The target is a phasin domain-containing protein, or possibly one domain of it: MAKHSARKRRGVETDDTTKGAVMHDTKKAQELFTQGSGRAVETMTLWADANQRVLRELAELSAATAKEGVRLYAELQQAGIEALRDAQATALRWQSTWQEAPRDPLAWYQRALTDGVEHTQKWFRILEGNAQAVTRTAERLQTTAEQAGKGIQESFSETVTKMKDVYAA

The starting design is an 81-residue minibinder: SESEQMKTISKEIPTVIVEALLEAIAATGGGGDAEELLEIAKEILKKKLRKILEKIKKEDPEDPESMFLIFFIENMLQMLD

A model of the two together, with the target as the first chain:
């Protein structure tokens, strides 16, 4: 009976209640071990599930960040192309205007000053547009990162609650 | 209550992912293509993750939450290689 009960674990004390055990209740020791092993496995499963959800959140954040970053990068490169085209157009106007300088120096000076101011204003507008694009992108990405962080917090909060339920039962 | 390890994974790591890309954009100055940008961003991210990993290992690497973070960050670094 004792030898048979230990192997079947059917609510009867086992033969291992004698040596090496301070308690003579081998059934209690086996139940505590089985319960602890089951809780350990369930806890590992909950952490694995949390890890998978966190990886998903971070992968989604990484994809959104890459997408927005590449979009901003292309926008900045287009602004650089626009600046180069403006510089080329300005250089061509200066070439044309330069040939008129000896004939009417005052008119040439006034036109050069106007063109210089206009060119400078275009450059500042391009720089301002770039700064606004960077700011908008950084704000969107910060919001997305905060949302990912909130999702991660919620995933772990749910996991902790489930772990409490495992050990409370 | 929010542990330091919870703040690391829910705030610091998402933040450094975004920071790495923005720093890569600043570092390239708009030169190169998107593949080069993302490669630079990946290298910056690896550096930031290694810093976080080093901090955790110095503080309490035997703590169960710290052990989880160490495993997680090392996995991220391997995926970035």
């Amino acid at each position: 009976m004792a030898k048979h009960s230990a192997r079947k674990r059917r609510g009867v004390e086992t033969d291992d209640t004698t040596k090496g055990a301070v308690m003579h209740d081998t059934k209690k020791a086996q139940e505590l071990f089985t319960q602890g092993s089951g809780r350990a496995v369930e806890t590992m499963t909950l952490w694995a599930d949390a890890n998978q959800r966190v990886l998903r959140e971070l992968a989604e954040l990484s994809a959104a960040t890459a997408k927005e970053g590449v979009r901003l990068y292309a926008e900045l490169q287009q602004a650089g192309i626009e600046a180069l085209r403006d510089a080329q157009a300005t250089a061509l106007r200066w070439q044309s205007t330069w040939q008129e300088a000896p004939r009417d120096p005052l008119a040439w000076y006034q036109r050069a000053l106007t063109d210089g101011v206009e060119h400078t204003q275009k450059w500042f507008r391009i720089l301002e547009g770039n700064a606004q694009a960077v700011t908008r992108t950084a704000e969107r990405l910060q919001t997305t990162a905060e949302q990912a962080g909130k999702g991660i917090q919620e995933s772990f909060s749910e996991t902790v609650t489930k772990m409490k339920d495992v050990y409370a039962a | 209550s929010e542990s330091e390890q919870m703040k690391t994974i829910s705030k610091e790591i998402p933040t450094v992912i975004v920071e790495a890309l923005l720093e890569a954009i600043a570092a390239t100055g708009g030169g190169g293509d998107a593949e080069e940008l993302l490669e630079i961003a990946k290298e910056i991210l690896k550096k930031k993750l290694r810093k976080i990993l080093e901090k955790i290992k110095k503080e309490d690497p035997e703590d169960p939450e710290s052990m989880f973070l160490i495993f997680f960050i090392e996995n991220m670094l391997q995926m970035l290689d």

The site is helical and largely nonpolar, spanning target residues W47 to Q77 and T137 to F156. The binder lays its first helix along both stretches, places the following loop and second helix near target V70, Y73 and Q77, and rests its third helix near target L55 and L58. All structures and outcomes here are computational predictions, judged at the interface rather than measured. Each variant is made from the incumbent, the best design so far, and compared with it.

## V18→L

Would the V18→L variant be a stronger or a weaker candidate for binding the target? Far weaker, by prediction, so the starting design remains the incumbent.

Binder V18, in the first helix, sits against target L141. Leucine is also nonpolar, but it is longer and branches farther from the backbone. The variant cannot be placed reliably on the target, so crowding is a plausible cause, though only an inferred one.

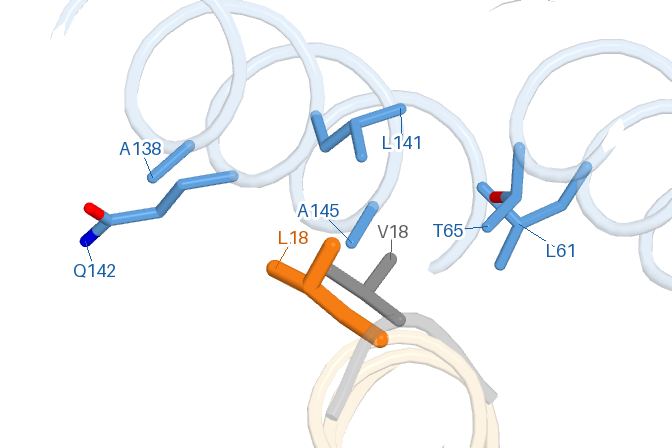
V18→L is laid onto the earlier pose, with the old side chain gray, the new one orange, and target residues including A138, L141 and A145 blue. These views use one predicted model apiece and draw its polar contacts as dashes; the text counts only contacts that most of the models share.

## A34→V

Does A34→V represent an improvement in binding? Yes, a predicted improvement, and this variant becomes the incumbent.

In the binder's second helix, alanine and valine both contact target V70. The larger valine may cover that nonpolar side chain more fully. Binder L38 meanwhile eases away from target A66 and V70, so the contacts alone do not account for the gain.

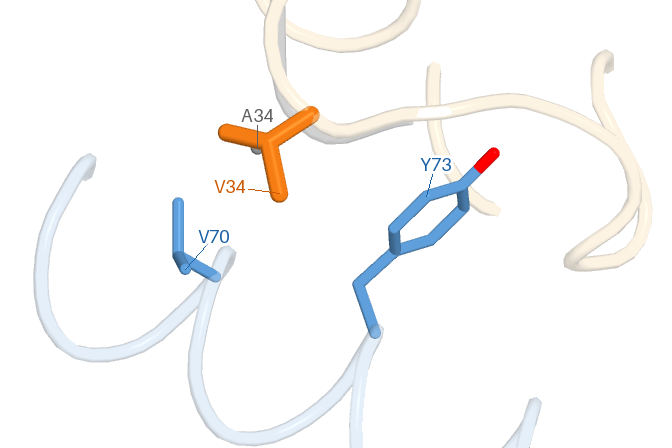
A34→V is shown beside target V70 and Y73.

## P14→L, G30→L and F72→W

Would you expect P14→L, G30→L and F72→W together to loosen the binder's hold? Yes, the modelled hold loosens greatly, and none is kept.

In the incumbent, first-helix P14 meets target L58 and A145, the backbone of loop residue G30 hydrogen-bonds to target Q77, and third-helix F72 lies on target V54, L55 and L58. Each substitution adds bulk, and no dependable bound arrangement emerges. Crowding or a reshaped loop could be responsible, but the effects cannot be separated.

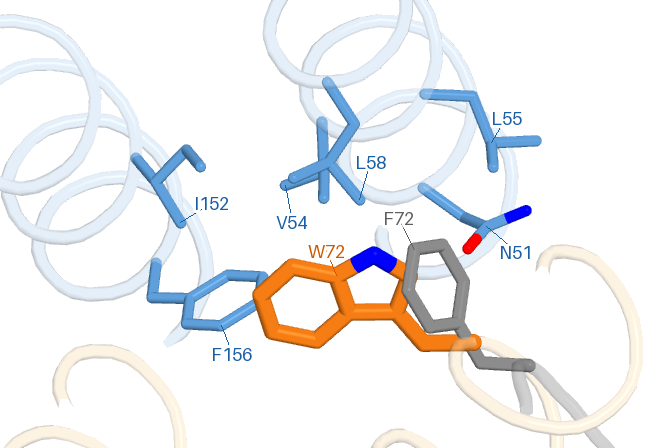
F72→W is shown among target residues including V54, L55 and L58.

## L38→K

Is the L38→K variant a stronger or a weaker candidate? Weaker, the prediction suggests, and leucine stays.

Binder L38, in the second helix, only grazes target A66 and V70, and lysine finds no lasting contact. Elsewhere, binder E65 gains contact with target F156, while binder P14 loses target L58. A charged side chain probably suits the nonpolar patch poorly.

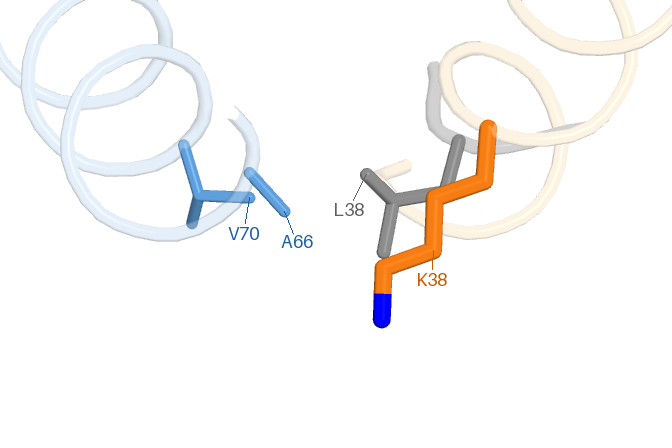
L38→K is shown with target A66 and V70.

## I25→T, D33→I and L38→Y

Does combining I25→T, D33→I and L38→Y improve binding? No, it is a large computed regression, and the incumbent stands.

Binder I25, in the first helix, rests on target G69 and Y73. Binder D33, in the loop, only brushes target Y73, as binder L38 does target A66 and V70. The variant's position on the target is uncertain. A smaller, polar threonine may spoil the packing at 25, although either companion substitution could contribute.

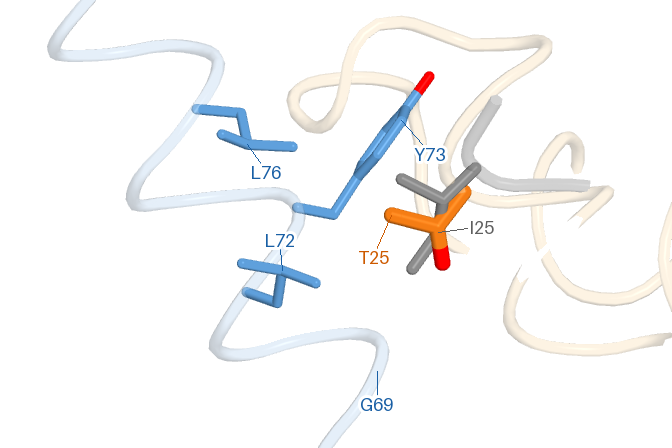
I25→T is laid onto the earlier pose near target G69, L72, Y73 and L76.

## I17→Q

Would you expect I17→Q to loosen the hold? Yes, the predicted hold is much looser, so isoleucine is retained.

From the middle of the first helix, binder I17 nestles against target L58, L61 and S62. With glutamine, no trustworthy placement is found. Burying an amide among leucines would cost it hydrogen bonds to water with little in return, which is a likely explanation.

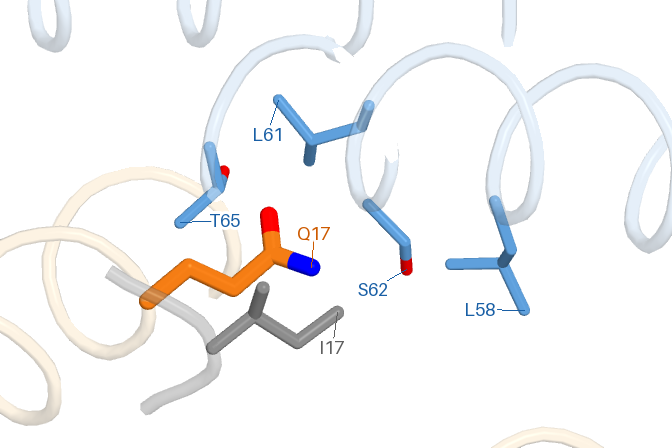
I17→Q is shown with target L58, L61, S62 and T65.

## E2→Q, I25→A and D33→S

Would E2→Q, I25→A and D33→S make a stronger or a weaker candidate? A far weaker one, as modelled, and all three are dropped.

Near the binder's N-terminus, E2 hydrogen-bonds to target Q153, which glutamine merely skims. Alanine at 25 gives up isoleucine's packing against target G69 and Y73 and scarcely reaches target L72. Position 33 stays in marginal contact with target Y73, but binder G32 loses its backbone hydrogen bond to that tyrosine. Both variants that shrink I25 fare badly, suggesting that its bulk matters, though neither isolates it.

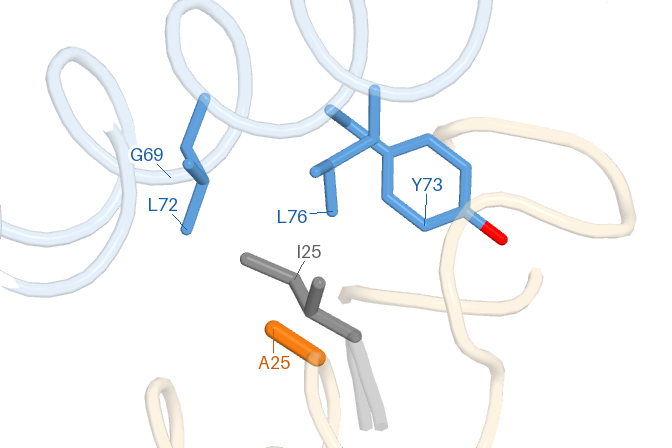
I25→A is shown near target G69, L72, Y73 and L76.

## G32→V

Does G32→V represent an improvement in binding? Yes, the prediction improves, and V32 joins V34 in the incumbent.

The backbone of binder G32, in the loop, hydrogen-bonds to target Y73 and Q77. Valine keeps only the bond to Y73, and binder T28 also stops packing against that tyrosine. These losses do not explain the gain. One possibility is that valine, being less flexible than glycine, steadies the loop.

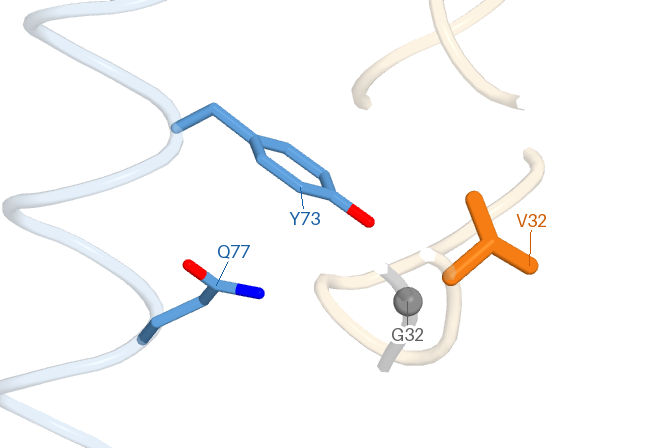
G32→V is shown beside target Y73 and Q77.

## E74→Q

Should E74→Q loosen the binder's hold? No, the computed hold is about the same, and the incumbent is unchanged.

Position 74, in the binder's third helix, makes no persistent target contact as either residue. Removing a charge there appears to matter little to the interface.

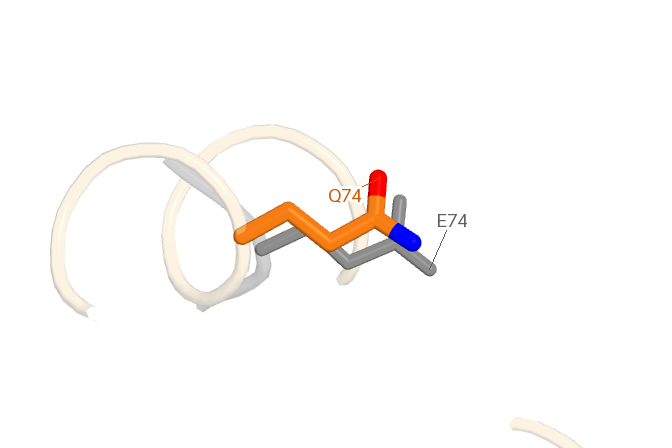
E74→Q is shown with no target residue close enough to draw.

## M76→I

Would the M76→I variant be a stronger or a weaker candidate? Neither; it is predicted to be roughly equivalent, and methionine stays.

Binder M76, in the third helix, leans on target L58, whereas the shorter isoleucine touches target L55 and L58 only lightly. That this costs so little suggests the methionine contact is a minor one.

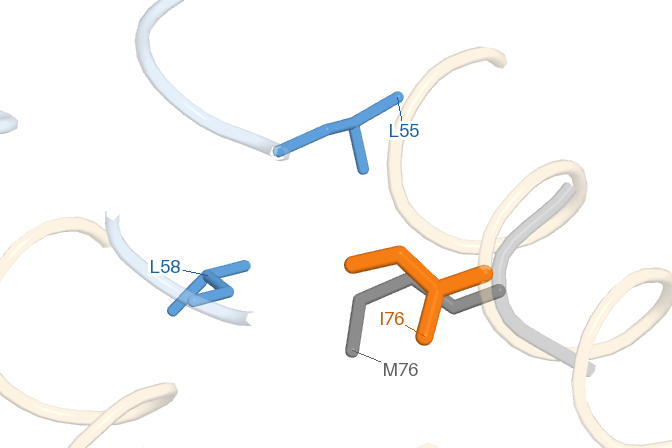
M76→I is shown with target L55 and L58.

## E2→L

Does E2→L improve binding? No, predicted binding is neither better nor worse, so E2 remains.

The binder trades glutamate's hydrogen bond to target Q153 for leucine's packing against the same residue. The two interactions may be of similar worth, or this end of the chain may contribute little.

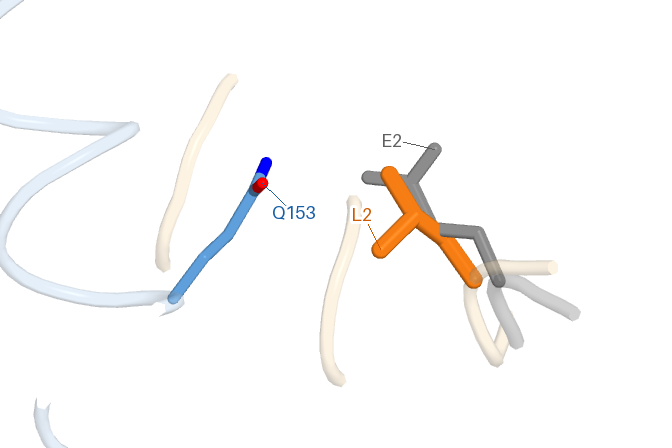
E2→L is shown beside target Q153.

## L21→M, L38→F and F68→M

Would you expect L21→M, L38→F and F68→M together to loosen the hold? No, they tighten the modelled hold, and all three enter the incumbent.

In the binder's first helix, M21 keeps leucine's contacts with target T65 and G69 but not A66. Binder F38 settles onto target A66 and V70, which L38 hardly reaches. In the third helix, binder M68 retains phenylalanine's contact with target W47 and adds target F156. Binder I25 also gains target L72, while binder V34 loses target V70.

The ring at 38 may fill the nonpolar patch while the flexible methionines adapt to their surroundings, but the credit belongs to the set.

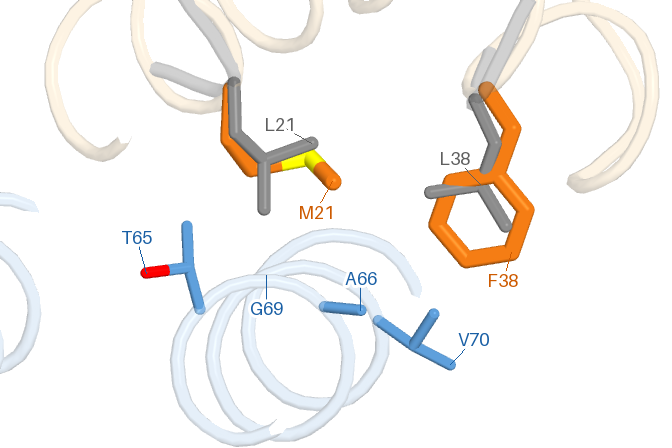
L21→M and L38→F are shown with target T65, A66, G69 and V70.

## L69→M

Is the L69→M variant a stronger or a weaker candidate? Neither, by prediction, and it is not carried forward.

At this position in the binder's third helix, neither leucine nor methionine consistently touches the target. Exchanging similar nonpolar residues presumably leaves the interface much as it is.

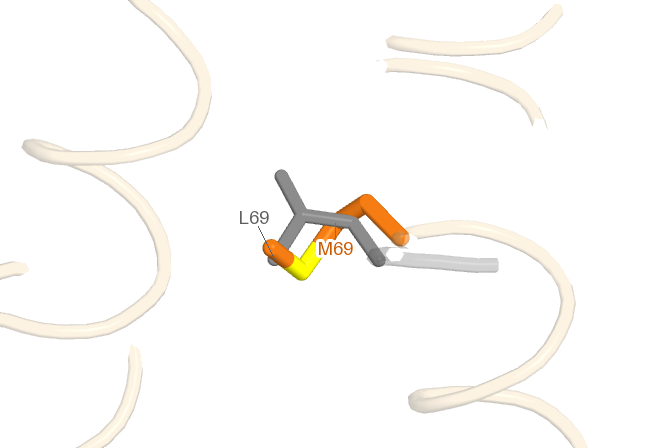
L69→M is shown without target residues, as none lies near enough.

## E2→L in a different background

Does E2→L improve binding now that M21, F38 and M68 are present? No, computed binding is again about level, and glutamate stays.

As before, packing against target Q153 replaces a hydrogen bond to it. The same result in two backgrounds supports the view that this bond is replaceable.

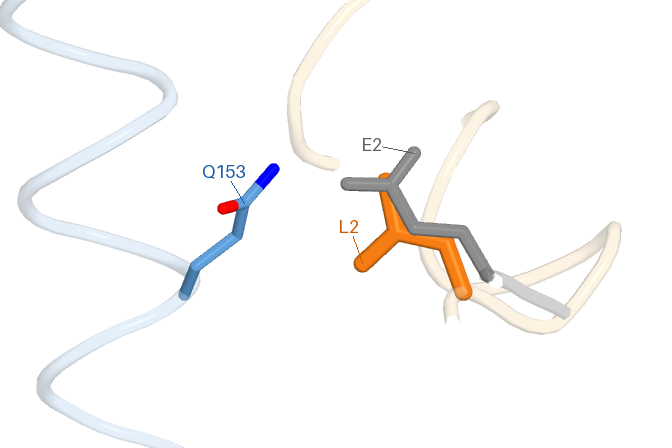
E2→L is shown next to target Q153.

## E2→L, M6→A and L69→M

Would you expect E2→L, M6→A and L69→M together to loosen the hold? No, the predicted hold is essentially unchanged, and the incumbent stays.

Binder M6, in the first helix, lies against target Q153 and F156, and alanine loses both. However, binder L2 packs against target Q153, F156 and S157 in place of glutamate's hydrogen bond, and binder M69 now reaches F156.

The first helix also redistributes its contacts. Binder K7 gains target Q153 and binder P14 gains target A148 and I152, while binder I9 loses target V54 and I152 and binder S10 loses target G149. The new contacts plausibly compensate for those lost, so M6→A need not be harmless alone.

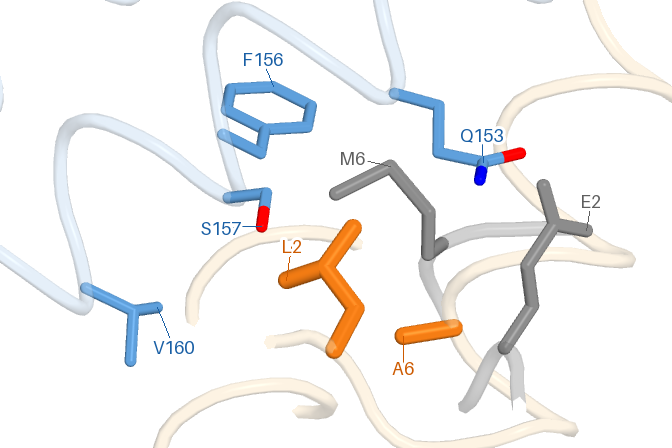
E2→L and M6→A are shown near target Q153, F156, S157 and V160, with the old binder laid onto the new pose.

## The resulting design

The best design overall carries L21→M, G32→V, A34→V, L38→F and F68→M: SESEQMKTISKEIPTVIVEAMLEAIAATGGGVDVEELFEIAKEILKKKLRKILEKIKKEDPEDPESMMLIFFIENMLQMLD

It is predicted to bind far better than the starting design, and its interface is modelled with confidence.

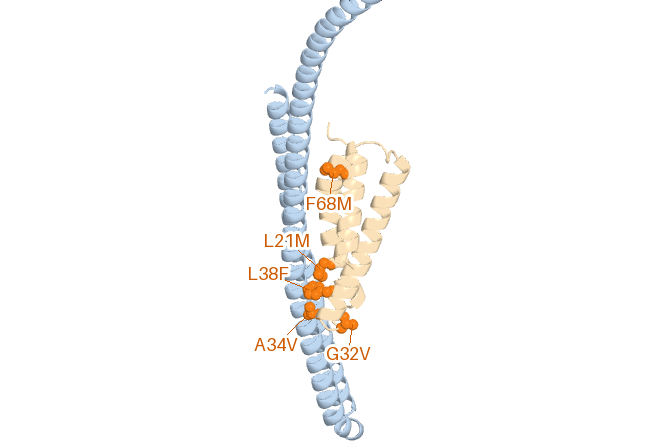
The whole final complex is shown with the target pale blue, the binder pale orange, and side chains that differ from the start as orange spheres.

The predictions favor a closely fitted nonpolar face on the binder's first helix: I17 against target L58 and L61, V18 against target L141, and probably I25 against target G69, L72 and Y73. They favor valine at binder positions 32 and 34, with the loop backbone hydrogen-bonding to target Y73 and Q77. As a group, they favor binder M21 on target T65 and G69, aromatic F38 on target A66 and V70, and M68 on target W47 and F156. Binder positions 2, 69, 74 and 76 tolerate the single substitutions tried.

The predictions argue against a polar side chain at binder position 17, a longer one at 18 and lysine at 38. Less certainly, because these changes come only in combinations, they also discourage shrinking I25 or enlarging P14, G30 and F72 together.